# A minibinder against a hemerythrin domain, swap by swap

The starting design was an 84-residue minibinder that laid its first and fourth helices against a hemerythrin domain-containing protein from Betaproteobacteria. All structures and binding effects described here were predicted by computer, not measured at the bench.

Target sequence: MKRCPELQDLSREHHTALALVVRLKRAAASGDEAQVEAACRRTCEVFAGELLPHFHVEERDLLPALEAAGASAVVARTLLEHRALQRLVRELELPDPDVLLRFAELMSAHVRFEERELFEVAEDLLGREALARLLGHPGH

Starting binder: SNELEELKEDIKDFREYSADQLSSFSEEEVEELFAKIESETAELLNEIVSDPELYGNISEEELRNRLYDKMQELLNEAIDEHEQ

A model of the two together, with the target as the first chain:
Amino acid sequence: MKRCPELQDLSREHHTALALVVRLKRAAASGDEAQVEAACRRTCEVFAGELLPHFHVEERDLLPALEAAGASAVVARTLLEHRALQRLVRELELPDPDVLLRFAELMSAHVRFEERELFEVAEDLLGREALARLLGHPGH
Amino acid sequence: SNELEELKEDIKDFREYSADQLSSFSEEEVEELFAKIESETAELLNEIVSDPELYGNISEEELRNRLYDKMQELLNEAIDEHEQ
């Protein structure tokens, strides 16, 4: 069954995040301090400009409806992983290849969770019409 | 080049993430779809990298996004055709 268009838009943002993960893993493995520093700065920029707004759309527009529909476990996991990623980004203010790799791995696992569990639960419990109403408005 | 290797990894991820959308497809139908996705995205990649003006002005992220959009287009078309 085809995913609703509004979730496809969120999936496009997940693809952007996975492109970042590839670059971060390369930098972390490079043994080059300058590459690690540049990757940490890029991560902080992308997180603030793109990923945090993506998290806010989910937290404001999607998760409350899922909680009301009884999906407390997936809501709690989503919030837990969002907060863990935010903490890791704060740690990257001091460049560290191990922290960079941990962020990349958690980000990848988080995208997998959202694509394979969260979005499927959302379509099953809320339905396409409700999702279009919840996610069809620009994030406010 | 690294772009082709990255494309192969992106297709592998895309297949994993789209599996539930293809639950009504036979194994043969899934293989046919992903053979088409591989061929058409590789063709698109070659068109881009073979155009020095385009390739020199496209970011890595924009290139990956164009390839992703092609994968999503082909997936949606296959599902639409399958549901008829």

On binder helix 1, Glu6 and Glu16 formed salt bridges with target arginines, Tyr17 rested against a patch around target Leu18, and Gln21 held the target's N-terminal loop. Binder helix 4 ran from Glu60 and Glu61, beside target Arg23, to Asp80, which paired with target Lys2.

Each variant was made from the best design so far, the incumbent, and compared with it. Swaps were carried forward only when their variant became the incumbent.

## 1. R64L

Under R64L, the predicted interface became far weaker. Binder Arg64, on helix 4, had lain against target Ala19, and with leucine the binder had no reliable placement. Leucine might seem a natural partner for alanine, but it may have lacked arginine's reach or polar tip.

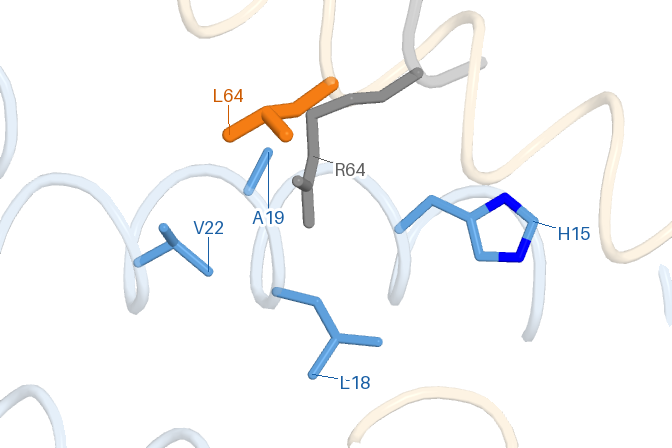
R64L beside target His15, Leu18, Ala19 and Val22, with the old side chain gray, the new one orange and target residues blue. Here and below, any dashes link polar atoms that lie close in one sampled model; the text follows the consensus of the predictions, so the two can differ.

## 2. R64D and N76D

The R64D and N76D variant's modelled grip was far looser, with no dependable pose. Both swaps changed helix 4, where Arg64 had touched target Ala19, and Asn76 had touched target Lys2 and hydrogen-bonded to target Gln8. Losing the arginine may have been enough, though the effects were not separated.

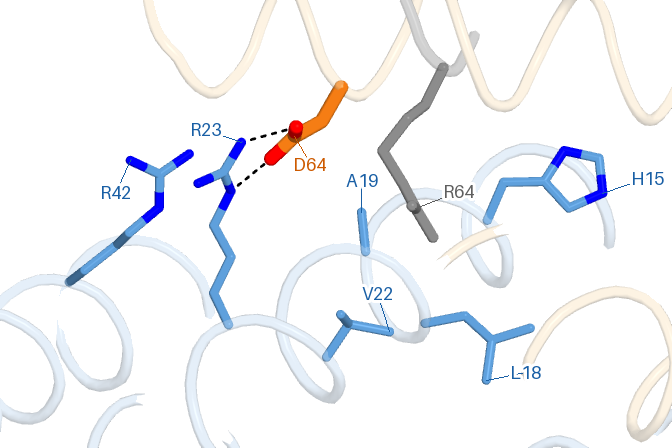
R64D near target Ala19, Val22, Arg23 and Arg42.

## 3. D20S

D20S registered as making little difference to predicted affinity and was not kept. Binder Asp20, on helix 1, had sat close to another negative charge, target Glu120. Serine replaced that pairing with a hydrogen bond, but binder Asn76 lost its bond to target Gln8, perhaps offsetting the benefit.

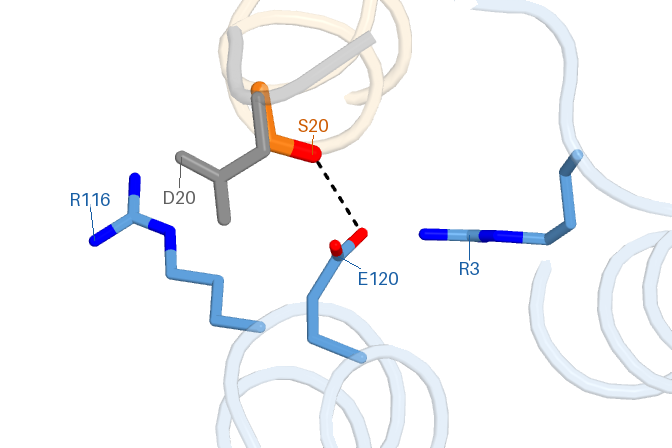
D20S with target Arg3, Arg116 and Glu120.

## 4. Q21E

Introducing Q21E sharply lowered predicted binding and left the pose uncertain. Binder Gln21 had packed against target Met1, shared a backbone-to-backbone hydrogen bond with it, and bonded to the backbone of target Arg3. Glutamate has a similar shape, but its charged side chain cannot donate a hydrogen bond, which may explain the loss.

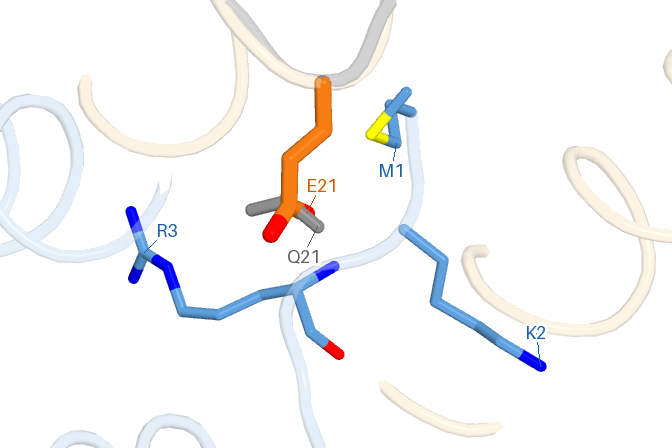
Q21E, laid onto the earlier pose, with target Met1, Lys2 and Arg3.

## 5. Q21M

The computed effect of Q21M was strongly unfavorable for binding, and no convincing pose emerged. Methionine is uncharged, so added charge could not explain both results at binder position 21. The glutamine amide, missing in both variants, probably helped secure the target's N-terminal loop.

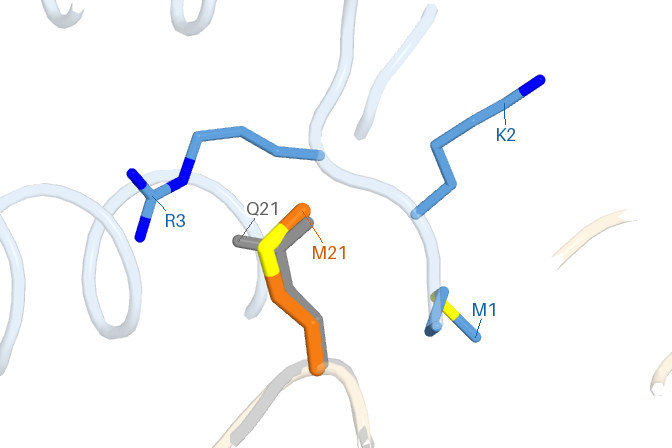
Q21M, laid onto the earlier pose, with target Met1, Lys2 and Arg3.

## 6. Y17F

The Y17F variant was predicted to engage the target far more strongly, and it became the incumbent. Binder Tyr17 had contacted target Leu18, Val111, Arg112, Glu115 and Arg116, of which phenylalanine kept Leu18, Arg112 and Glu115. The salt bridge to target Arg112 passed from binder Glu16 to Asp13, and binder Gln21 gained contact with target Lys2.

Burying a hydroxyl without a good partner is costly, so removing it may have let the ring and its helix settle more comfortably.

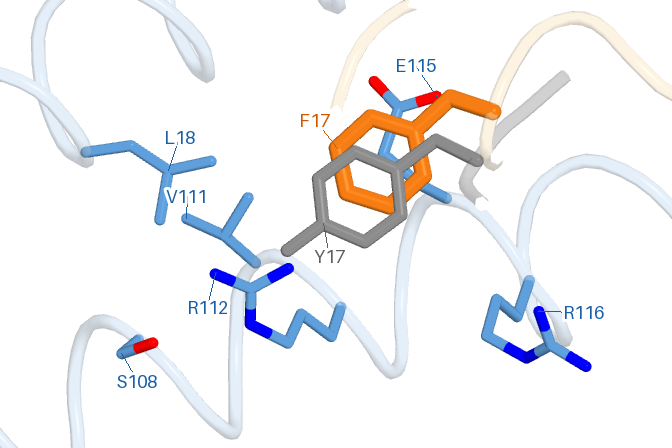
Y17F among target Leu18, Val111, Arg112, Glu115 and Arg116.

## 7. E16N and Y68E

Under E16N and Y68E, the modelled interface became much weaker, with no trustworthy pose. Binder Glu16 had formed a salt bridge with target Arg116, while binder Tyr68, on helix 4, had leaned on target Arg12 and His15. The lost charge, the lost ring or both could have been responsible.

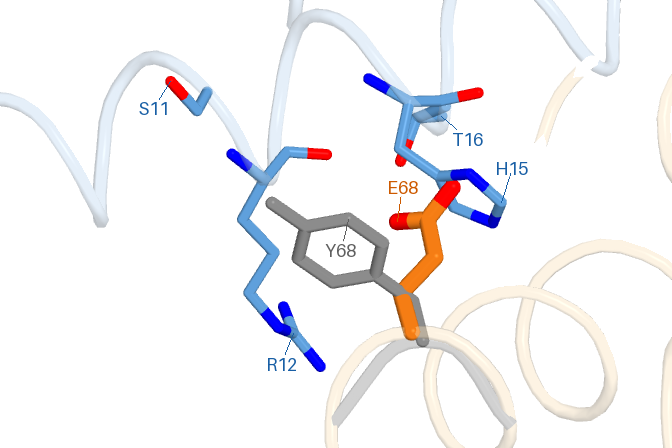
Y68E, laid onto the earlier pose, near target Arg12 and His15.

## 8. E6W and D10L

With E6W and D10L, both on helix 1, the predicted grip was far looser. Tryptophan gave up the salt bridge from binder Glu6 to target Arg26 and found no lasting partner, whereas Leu10 touched target His15 as the aspartate had.

Binder Asp13, Glu16 and Phe17 gained contacts, but Gln21 lost touch with target Lys2, and a backbone hydrogen bond between binder Arg64 and target His15 disappeared. The missing bridge to Arg26 was a plausible cause, though neither swap was tested alone.

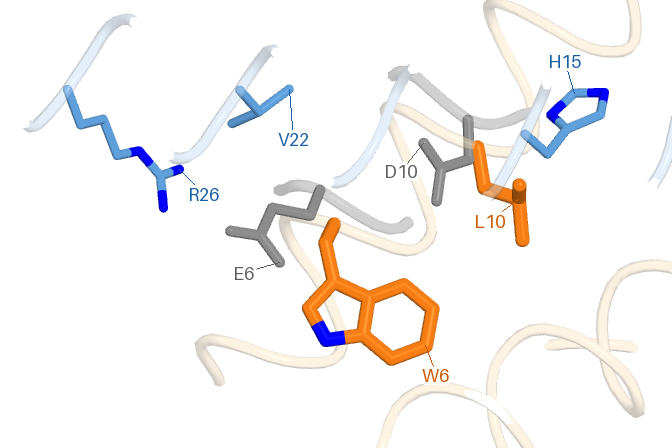
D10L and E6W with target His15, Val22 and Arg26.

## 9. I79E

I79E pointed to a large loss of predicted affinity, and the binder could not be placed with confidence. Binder Ile79, on helix 4, had nestled against target Met1 and Lys2. Despite the lysine's positive charge, this spot seemed to prefer a nonpolar side chain to an acid.

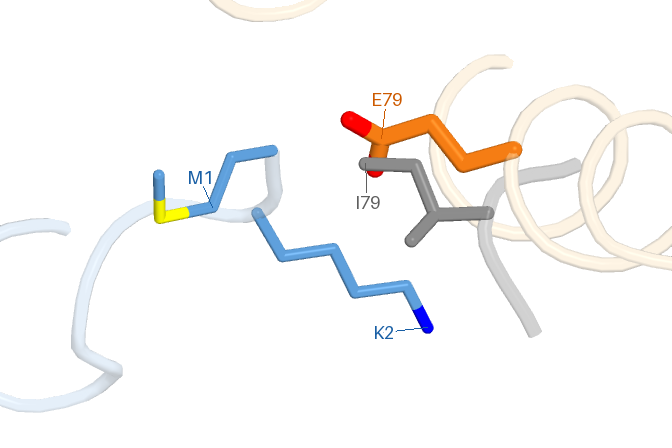
I79E beside target Met1 and Lys2.

## 10. Y68Q

Introducing Y68Q lowered predicted binding. The binder adopted a different pose, in which Gln68 hydrogen-bonded to target Arg116, whereas the tyrosine had rested on target Arg12 and His15. The broad aromatic ring may have helped set the binder's orientation.

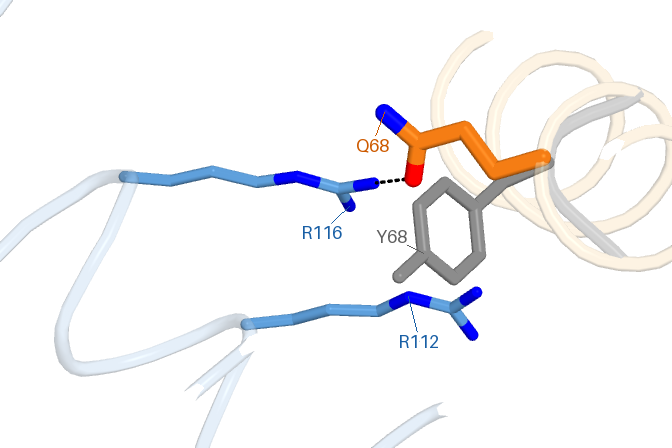
Y68Q with target Arg112 and Arg116, the old binder laid onto the new pose.

## 11. E16Q and D80Y

Together, E16Q and D80Y were computed to be highly unfavorable for binding, leaving no settled pose. Each neutralized an acid in a salt bridge: binder Glu16 had paired with target Arg116, and binder Asp80 with target Lys2. At least one of those pairs probably mattered, although tyrosine's bulk could also have interfered.

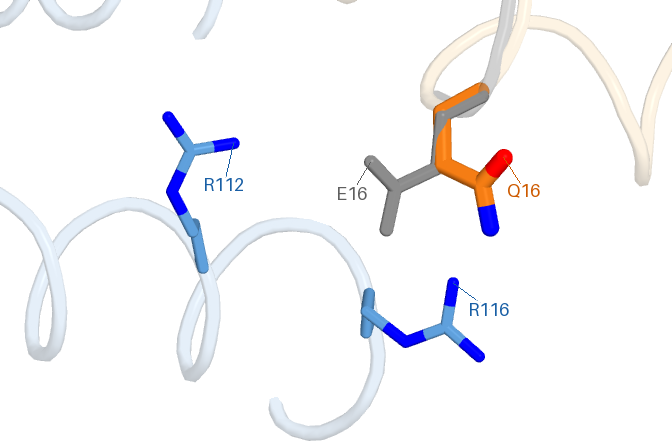
E16Q, laid onto the earlier pose, with target Arg112 and Arg116.

## 12. E6R

The E6R variant was predicted to engage the target far less strongly than the incumbent, and its placement was unreliable. The swap put a positive charge where binder Glu6 had paired with target Arg26, probably turning attraction into repulsion. This agreed with the earlier variant containing E6W, which also removed that acid.

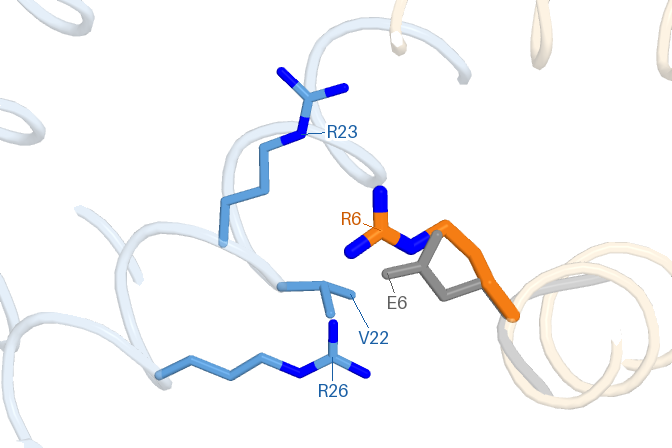
E6R, laid onto the earlier pose, near target Val22, Arg23 and Arg26.

## 13. I79V

Under I79V, the predicted interface stayed about as strong, and the incumbent remained. Valine preserved the packing against target Met1 and Lys2, while binder Asp20 gained a salt bridge to target Arg3. Set beside I79E, this suggested that nonpolar character mattered more here than exact size.

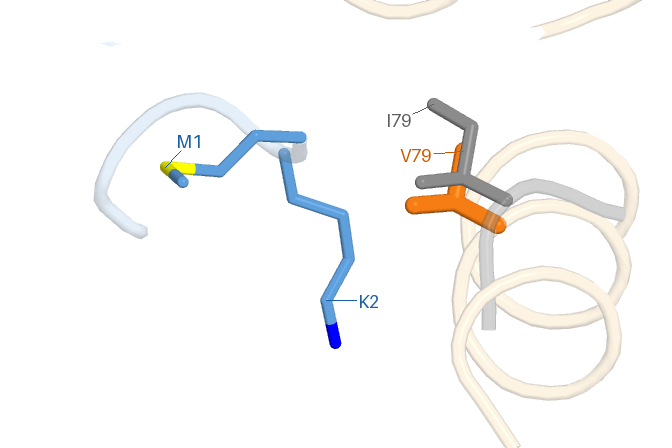
I79V beside target Met1 and Lys2.

## 14. Y68L and E83F

The Y68L and E83F variant's computed grip was much looser, with no clear pose. Binder Glu83, near the end of helix 4, had only grazed target Met1 and Lys2, whereas Tyr68 had packed against target Arg12 and His15. Leucine may have been a poor substitute for the flat ring, but harm from the new phenylalanine could not be excluded.

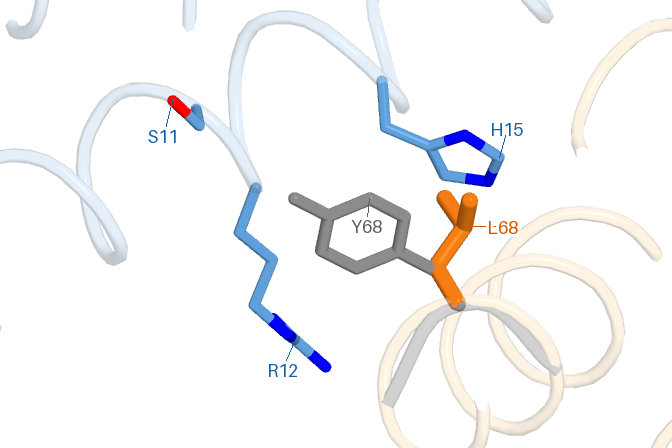
Y68L, laid onto the earlier pose, with target Ser11, Arg12 and His15.

## 15. E60S and Q72N

E60S with Q72N signalled a steep drop in predicted affinity and left the pose in doubt. On binder helix 4, Glu60 had formed a salt bridge with target Arg23, and Gln72 had touched target Gln8. Both replacements were shorter and one lost a charge, so either contact might have failed.

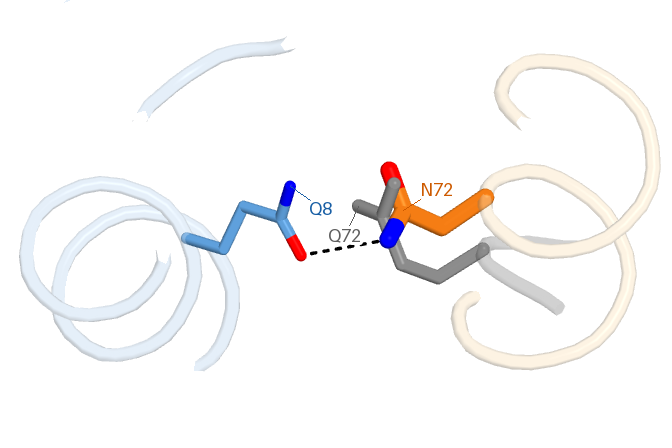
Q72N beside target Gln8.

## 16. N65E and Y68Q

Introducing N65E and Y68Q greatly lowered predicted binding, and no credible pose remained. Binder Asn65 had touched target Arg12 and hydrogen-bonded to target Thr16, one helical turn from Tyr68. Y68Q alone had cost less, so glutamate appeared to add harm in this combination, despite the nearby arginine.

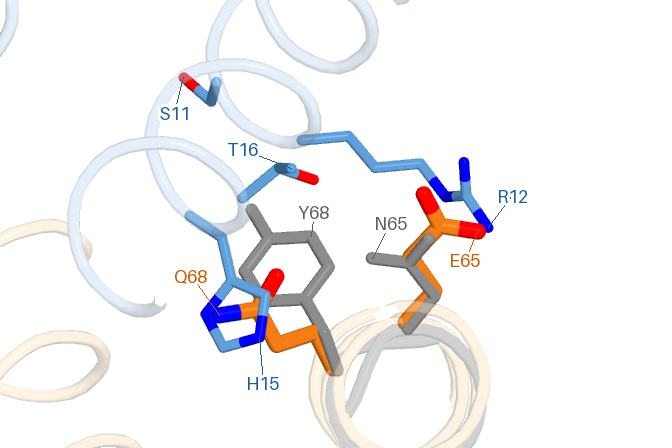
Y68Q and N65E, laid onto the earlier pose, with target Arg12, His15 and Thr16.

## 17. F17D and D69Y

The modelled effect of F17D with D69Y was very unfavorable for binding, and the binder found no secure position. F17D put a small acid where the ring had met target Leu18, Arg112 and Glu115. D69Y removed the helix 4 acid that had paired with target Arg12. Either change could have accounted for the result.

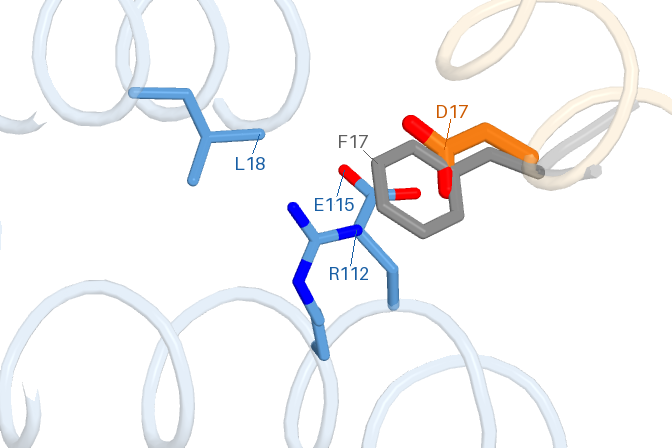
F17D, laid onto the earlier pose, with target Leu18, Arg112 and Glu115.

## 18. D20S and N65L

The D20S and N65L variant was predicted to engage the target more strongly, and it became the incumbent. Binder Ser20 again replaced a like-charge pairing with a hydrogen bond to target Glu120. Binder Leu65 kept the contact with target Arg12 but lost the bond to target Thr16, and binder Glu61 gained packing against target Arg23.

Leucine may have suited the nonpolar stem of Arg12. However, N65L was never tried alone, and D20S had been tested singly only before Y17F, so the gain belonged to the pair.

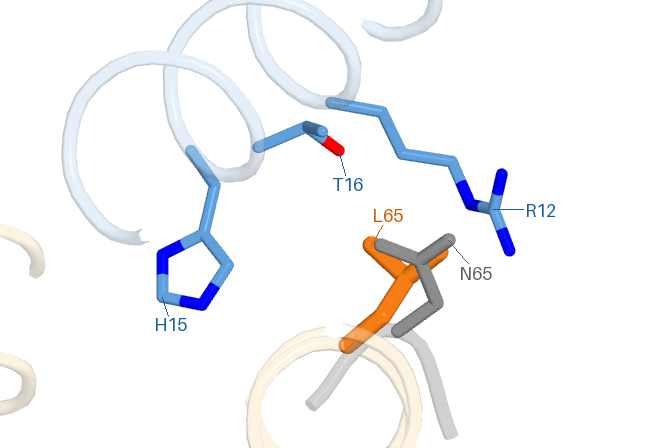
N65L beside target Arg12, His15 and Thr16.

## The final design and what this target wants

The best design carried Y17F, D20S and N65L. It ranked far above the start, and its interface was predicted with confidence.

Final binder: SNELEELKEDIKDFREFSASQLSSFSEEEVEELFAKIESETAELLNEIVSDPELYGNISEEELRLRLYDKMQELLNEAIDEHEQ

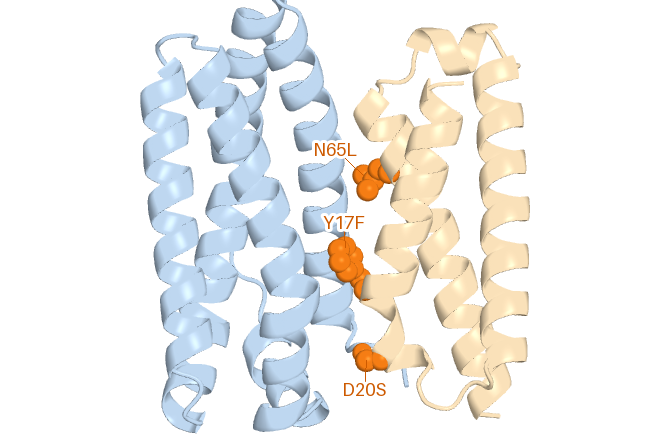
The whole final complex, with the target pale blue, the binder pale orange and the Y17F, D20S and N65L side chains as orange spheres.

The predictions favored binder acids placed opposite the target's basic residues: Glu6 and Glu60 with Arg26, Asp13 with Arg112, Glu16 with Arg116, Glu61 with Arg23 and Arg42, Asp69 with Arg12, and Asp80 with Lys2. Of these acids, only Glu6 was tested by a single swap.

Between those charges, they favored phenylalanine at binder position 17 against target Leu18, tyrosine at 68 against target Arg12 and His15, and arginine at 64 over target Ala19. The target's N-terminal loop was best served by glutamine at binder position 21 and isoleucine or valine at 79. Small, polar Ser20 and nonpolar Leu65 were favored together.

The predictions argued against reversing the charge of binder Glu6 or giving up the Gln21 amide, the Arg64 side chain or the Tyr68 ring. They also discouraged adding acids merely because the target site is basic: glutamate at binder position 21 or 79 fared very poorly, apparently because those spots called for a hydrogen-bond donor and nonpolar packing, respectively.